# Minibinder variants against an Xre/MbcA/ParS-like antitoxin domain

The binder covers a surface of tryptophan-rich helices, bordered by acidic loops and short strands, on the antitoxin Xre/MbcA/ParS-like toxin-binding domain-containing protein from Micrococcales. Its second helix lies across this surface, and its C-terminal tail extends along the target.

Target sequence: MTGMNHWAYIIGPCYTRASLARALGWAENEVSEAASSLRVLELLTDDDVLLYPAFQVRDGRLVEGLPQVLQVLNTGTRGRWTWAQWLNTRLDDEDGGELPSAIEQLAAGELEDVLLEARDDAWAWSS

Starting binder: SQEEKDEAEVKELFEQIEIAKELVKKNKGDKGIVGLLRAIIRSLKGAIAEIIGRKAKQSLFIIDQ

Folding the sequences together gives this model.
């Protein structure tokens, strides 16, 4: 698979369940419960390893607004790797610069802008 | 084989992304069309991520501390 290192770079570093729990000050079962209720982004590999992208954690806490965005993305696709890529990708602007990623916008307090983009993209994905 | 099918699908998705990027350039200033094209690019990148990301365990930096 040519390019796998490239796309792993786009996702960035990931916690395990145990290390995410330590980073948040949670019990591991709290991580599992948050993942199943879409309060935390959880990824599953083909060999059944659970991973939690580090970009969702800032200053020992989950980025605010993440659950709301995940619920909207879920209306368009159930592909969690797609959600991770969506959150952490910067797109080119019309002039060749880069637009901030959705996770950067959430960290900057721009929840409504992110939700608007998520609704548009989820709609575009759903068919 | 499944690996050969995945590689072909990924190649096709990358080609579609390049086409969509050229269309963004051609439609500079039309915010509706540019917005739709960017959604398409995000969807295509997401499809690639679904194929490659699940297999990317060995490539990811895992924080286990």
């Amino acid at each position: 698979m040519t390019g796998m290192n490239h796309w792993a770079y786009i996702i960035g570093p990931c916690y395990t369940r145990a290390s995410l729990a330590r980073a948040l000050g949670w019990a591991e079962n709290e991580v599992s419960e948050a993942a199943s209720s879409l309060r935390v982004l959880e990824l599953l590999t083909d060999d059944d390893v659970l991973l939690y992208p580090a970009f969702q954690v800032r200053d020992g806490r989950l980025v605010e607004g993440l659950p709301q965005v995940l619920q909207v993305l879920n209306t368009g696709t159930r592909g969690r790797w797609t959600w991770a890529q969506w959150l952490n990708t910067r797109l080119d602007d019309e002039d060749g610069g880069e637009l901030p990623s959705a996770i950067e916008q959430l960290a900057a307090g721009e929840l409504e802008d992110v939700l608007l983009e998520a609704r548009d993209d989820a709609w575009a994905w759903s068919s | 084989s499944q690996e050969e099918k995945d590689e072909a699908e990924v190649k096709e998705l990358f080609e579609q992304i390049e086409i969509a990027k050229e269309l963004v350039k051609k439609n500079k200033g039309d915010k509706g069309i540019v917005g739709l094209l960017r959604a398409i690019i995000r969807s295509l990148k997401g499809a690639i991520a679904e194929i490659i990301g699940r297999k990317a365990k060995q490539s990811l930096f895992i924080i286990d501390q």

All structures and binding effects described here are computed, and none is measured in a laboratory. Each design is compared with the parent sequence, the best binder up to that point. Edits always refer to binder residues.

## Design 1: E7M and R54Y

E7M with R54Y ranks lower than the parent sequence. E7, in helix 1, only grazes target M1, whereas R54, in helix 2, lies against target W81 and holds target D46 through a salt bridge and a backbone hydrogen bond. Tyrosine cannot replace that charge, which may explain the loss, but the variant's placement is too uncertain to interpret.

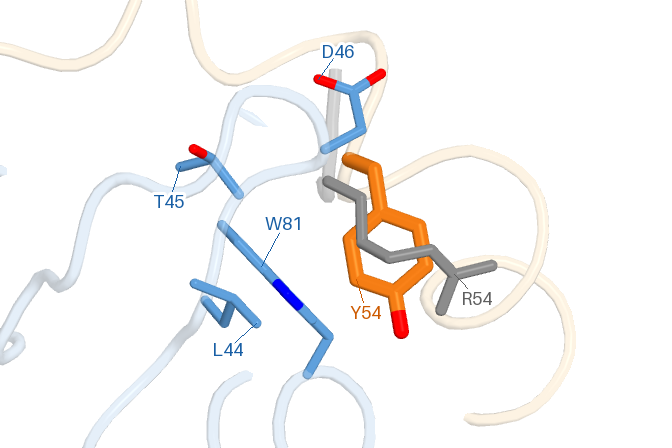
R54Y near target D46 and W81, with the old side chain gray, the new one orange and target residues blue. In every panel, a dashed line is a polar contact in that particular model; the description keeps to bonds found in a majority of the models.

## Design 2: S43L

The predicted effect of S43L is strongly positive. Serine at this helix 2 position hardly reaches target W125, while leucine packs against it, probably burying part of the nonpolar ring. Binder A39 also gains contact with target D121 and a backbone hydrogen bond to W125. S43L is carried forward.

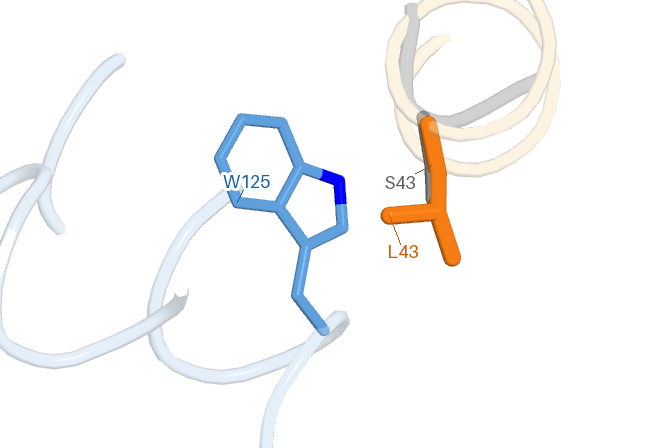
S43L beside target W125.

## Design 3: R42I and L60N

R42I with L60N is inferior by the score. In helix 2, isoleucine touches target L91 and W125 but gives up arginine's salt bridges to E117 and D121. In the tail, asparagine loses leucine's packing on target A8 and I11. Either loss could be responsible.

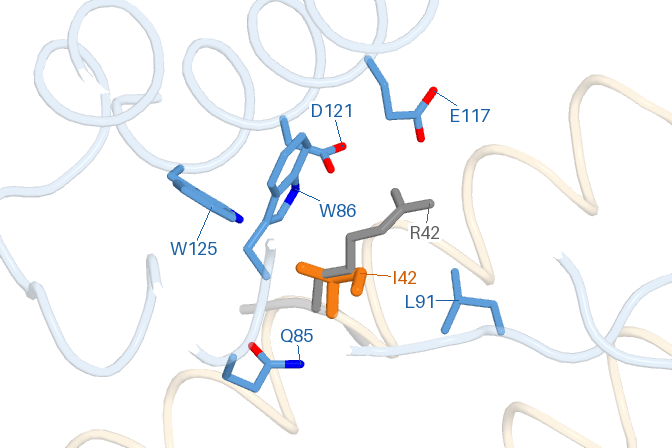
R42I among target W86, L91, E117, D121 and W125.

## Design 4: I52A and G53W

Together, I52A and G53W are predicted to be very damaging. Late in helix 2, alanine keeps isoleucine's contact with target W7 but loses M4. The new tryptophan reaches target W7 and W81, yet binder A39 loses its contacts with target D121 and W125. The bulky ring may unseat the helix, though the edits cannot be separated.

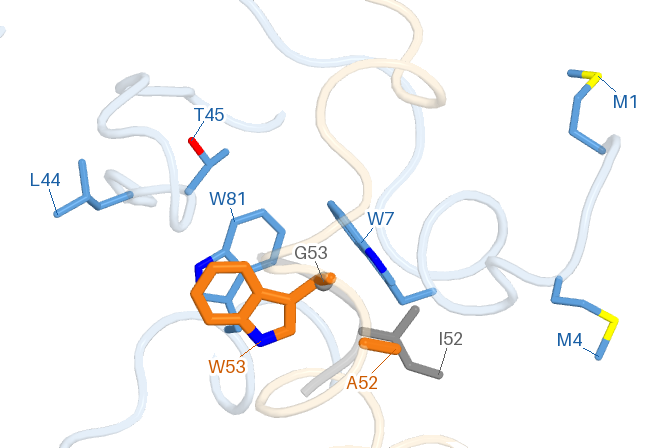
G53W and I52A with target M4, W7 and W81.

## Design 5: R38W and K45L

R38W with K45L ranks higher. Both sit in helix 2. Tryptophan stays against target L91 but lacks arginine's hydrogen bond to the D92 backbone, and leucine retains target W7 while losing Q85. The contacts do not explain the gain, although leucine may be easier to bury than a charged lysine. Both edits enter the parent sequence.

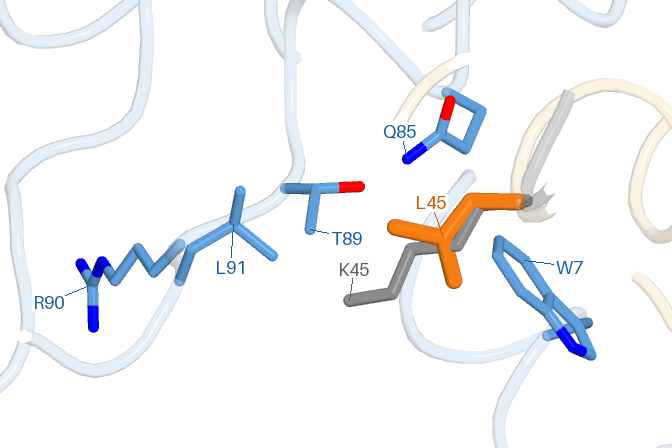
K45L near target W7, Q85 and T89.

## Design 6: I62Y

I62Y is predicted to be tolerated, with no clear gain. This tail residue trades packing on target L51 for T16. Nearby, binder F61 gains packing on target C14, while binder D64 loses a hydrogen bond to target R22. The changes may offset each other, and I62 stays.

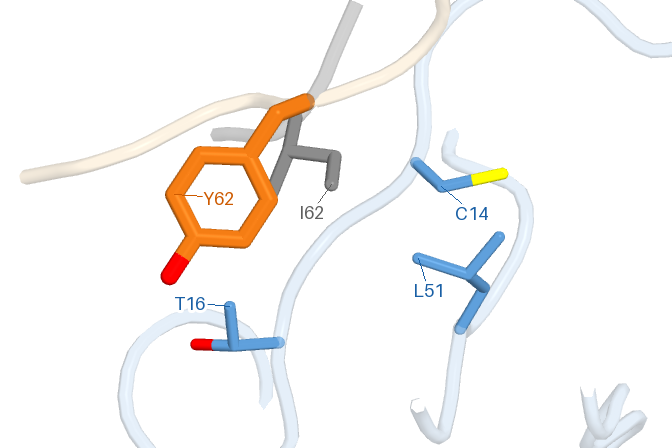
I62Y with target C14, T16 and L51.

## Design 7: K57I, I62L and Q65M

The tail edits K57I, I62L and Q65M leave the ranking about unchanged. Position 57 loses its salt bridge to target D47, position 62 loosens against target L51, and position 65 keeps its backbone hydrogen bond to target R22. The lost contacts seem to count for little here. None of the edits is kept.

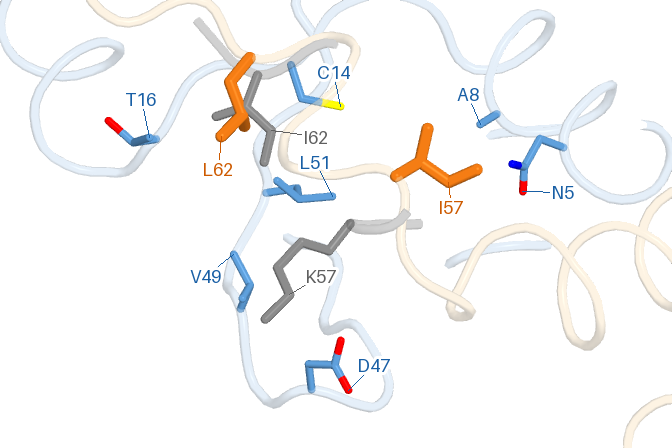
K57I and I62L near target D47, V49 and L51.

## Design 8: D6N and G53L

The predicted effect of D6N with G53L is negative. Position 6, in helix 1, has no lasting target contact in either form. Leucine at 53 reaches target W7, I10, I11 and W81, where glycine only brushes W81. This added packing does not account for the decline, and the pair is dropped.

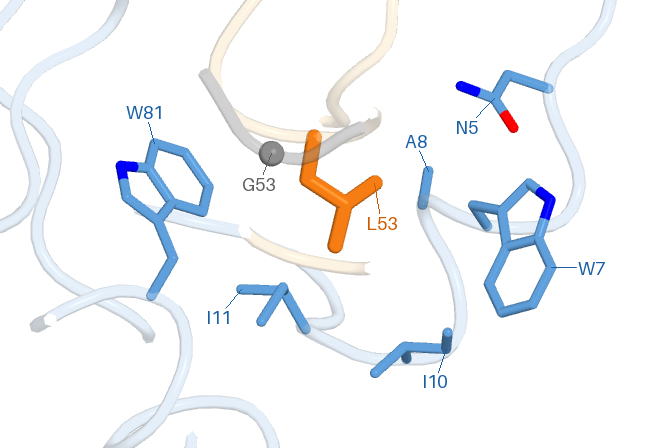
G53L among target W7, I10, I11 and W81.

## Design 9: R42H and S59N

R42H with S59N is superior by the score. Histidine gives up the salt bridges to target E117 and D121, instead hydrogen bonding to Q85 and resting against W86 and T89. In the tail, asparagine meets target M4, where serine only skims A8. The binder also shifts, bringing its V10, I48 and A49 against target W7, I10 and I11, respectively. The benefit may lie in this new seating, and both edits are carried forward.

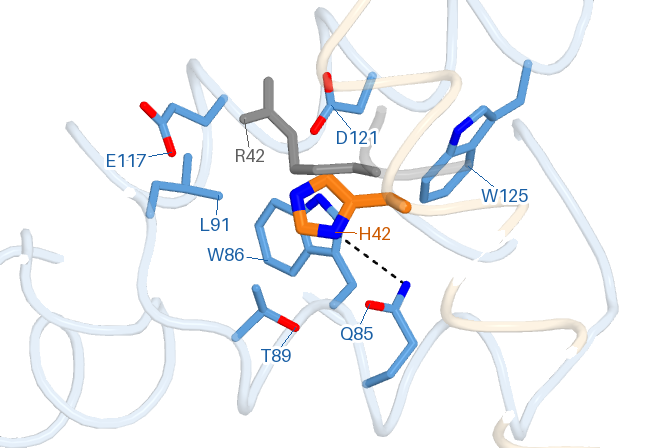
R42H with target Q85, W86, T89, E117 and D121.

## Design 10: L45Y

L45Y ranks far lower. Both side chains touch target Q85, but with tyrosine, binder V10, I48 and A49 lose their contacts with target W7, I10 and I11. The ring is probably too large to let the helix sit closely, and a regained salt bridge from binder R54 to target D46 does not compensate.

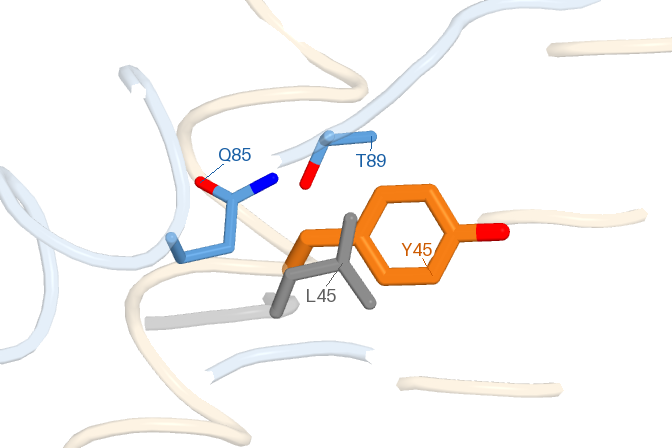
L45Y beside target Q85 and T89.

## Design 11: L43G and R54M

L43G with R54M is markedly inferior by the score. Glycine removes nearly all contact with target W125, methionine trades packing on target D46 for a backbone hydrogen bond, and the binder shifts. Given the effect of S43L alone, losing leucine is a likely cause, though R54M may contribute.

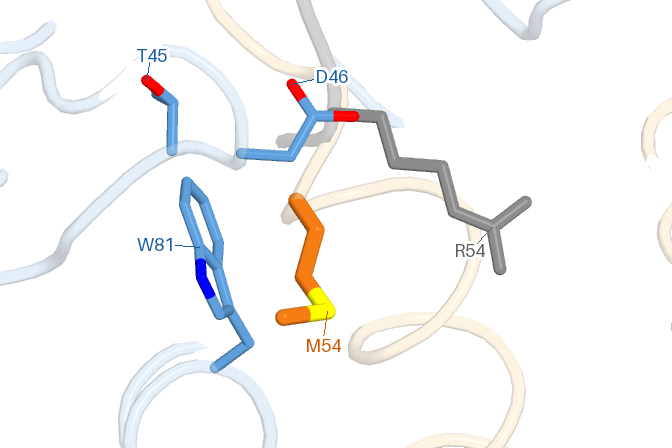
R54M near target T45, D46 and W81.

## Design 12: F14E and Q58E

The predicted effect of F14E with Q58E is roughly neutral. In helix 1, glutamate keeps phenylalanine's contact with target W7 and adds hydrogen bonds to H6 and W7, perhaps making up for the missing ring. Tail position 58 only grazes target N5 either way. The parent sequence stands.

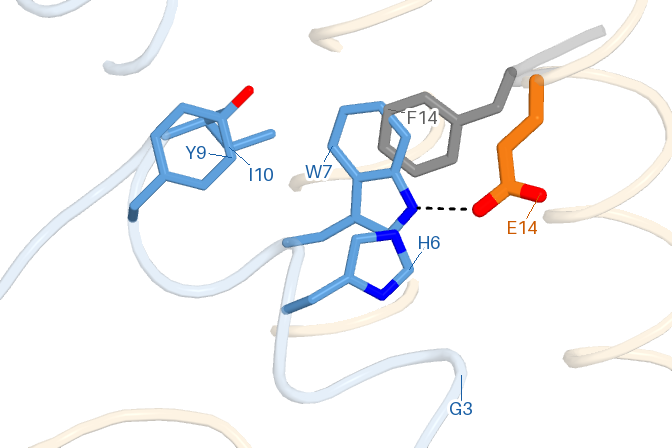
F14E beside target H6 and W7.

## Design 13: G35K, W38R and G53L

G35K, W38R and G53L together are predicted to be advantageous. Early in helix 2, lysine forms a salt bridge to target D120 that glycine cannot make, and the restored arginine again hydrogen bonds to the target's D92 backbone. Leucine at 53 exchanges a backbone hydrogen bond with target D46 for packing on N5, W7, A8, I11 and W81.

G53L also appears in the lower-ranked design 8, so its value may depend on its surroundings, or the other edits may supply the gain. All three join the parent sequence.

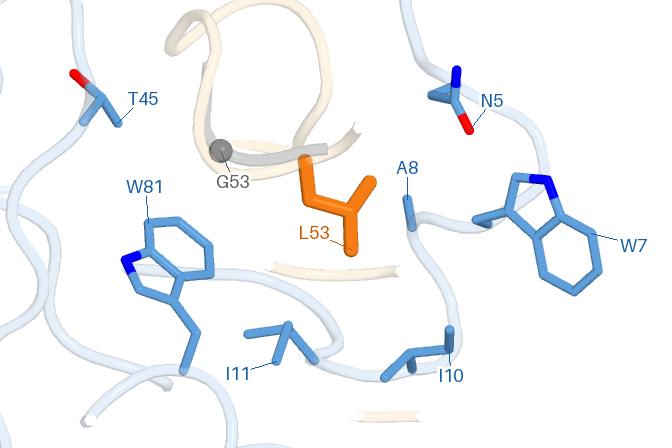
G53L among target N5, W7, A8, I11 and W81.

## Design 14: Q58F

Q58F is predicted to be damaging. Glutamine loosely brushes the target's N-terminus and D47, whereas phenylalanine settles on target G3. Binder I52 and L53 lose contact with target N5, and binder L45 with target I10, suggesting that the ring disturbs more useful packing.

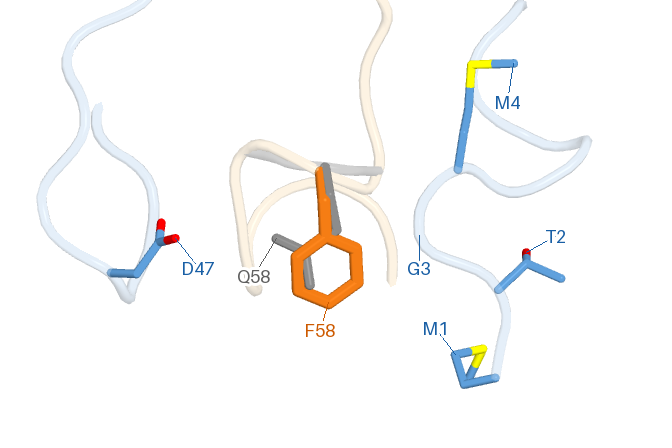
Q58F near target G3, M4 and D47.

## Design 15: Q2E, A39S and Q58E

Q2E, A39S and Q58E rank about level with the parent sequence. Position 2, in helix 1, makes no stable target contact before or after. Serine keeps the backbone hydrogen bond to target W125 and adds a hydrogen bond to D121, while binder E58 approaches the like-charged target D47. These effects may cancel, and the edits are not kept.

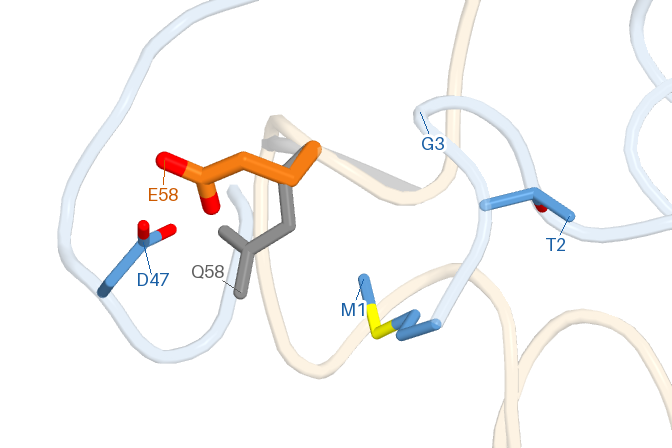
Q58E with target M1, T2, G3 and D47.

## Design 16: L53G and R54K

L53G with R54K ranks lower. Glycine vacates the patch around target W7, A8 and I11. Lysine preserves the backbone hydrogen bond to target D46 but, despite its charge, loses arginine's salt bridge there, as well as its contact with target W81. Both edits plausibly contribute.

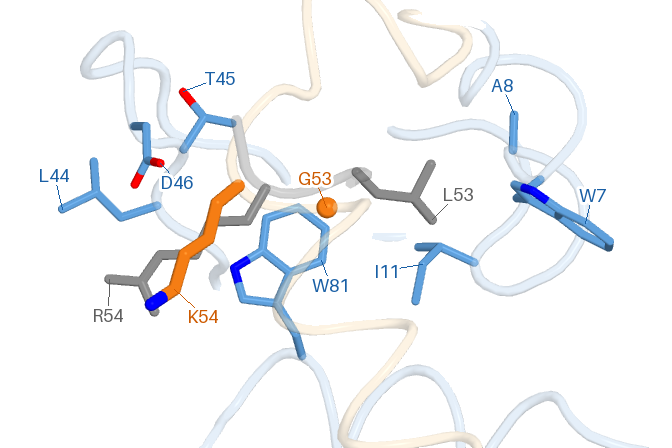
R54K and L53G near target W7, I11, D46 and W81.

## Design 17: L36N and I41Y

The predicted effect of L36N with I41Y, both in helix 2, is strongly negative. Asparagine loses a faint contact with target A124, tyrosine packs more fully on target L91, and binder N59 loses its backbone hydrogen bond to target N5. These changes hardly explain so large a drop. The original nonpolar residues may support the binder's own fold.

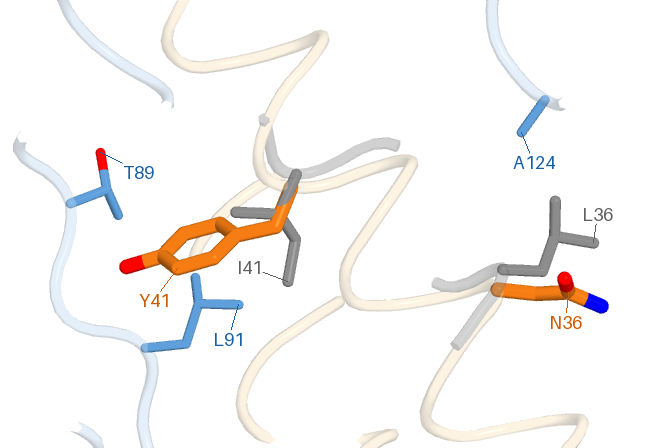
I41Y and L36N with target T89, L91 and A124.

## The resulting binder

Design 13 is the best overall and ranks far higher than the start, with a confidently predicted interface. It carries G35K, R42H, S43L, K45L, G53L and S59N.

Final sequence: SQEEKDEAEVKELFEQIEIAKELVKKNKGDKGIVKLLRAIIHLLLGAIAEIILRKAKQNLFIIDQ

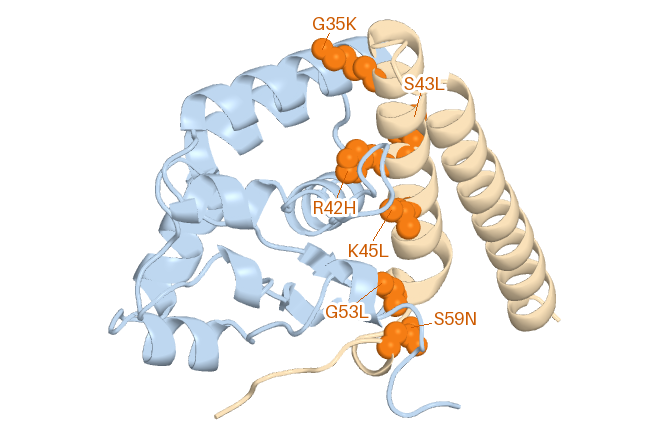
The final complex, with the target pale blue, the binder pale orange and side chains that differ from the start as orange spheres.

## What the target wants from a binder

The predictions favor a helix 2 that sets medium-sized nonpolar side chains against the target's helices. Binder L43 on target W125 has the clearest support, because its edit is tested alone. Position 45 strongly prefers leucine to tyrosine. Leucine at 53 covers the patch between target W7 and W81, though its benefit may depend on context.

The favored polar contacts, inferred from combined edits, pair binder K35 with target D120, binder R38 with the target's D92 backbone, binder H42 with target Q85, and binder R54 with target D46. In the modelled tail, nonpolar L60 covers target A8 and I11, while binder F61 and I63 form backbone hydrogen bonds with target C14. Binder positions 14, 57, 62 and 65 tolerate the replacements tried.

The predictions disfavor tyrosine at 45 and phenylalanine at 58. Paired edits also argue against tryptophan at 53, against removing binder L43, R54 or L60, and against combining L36N with I41Y.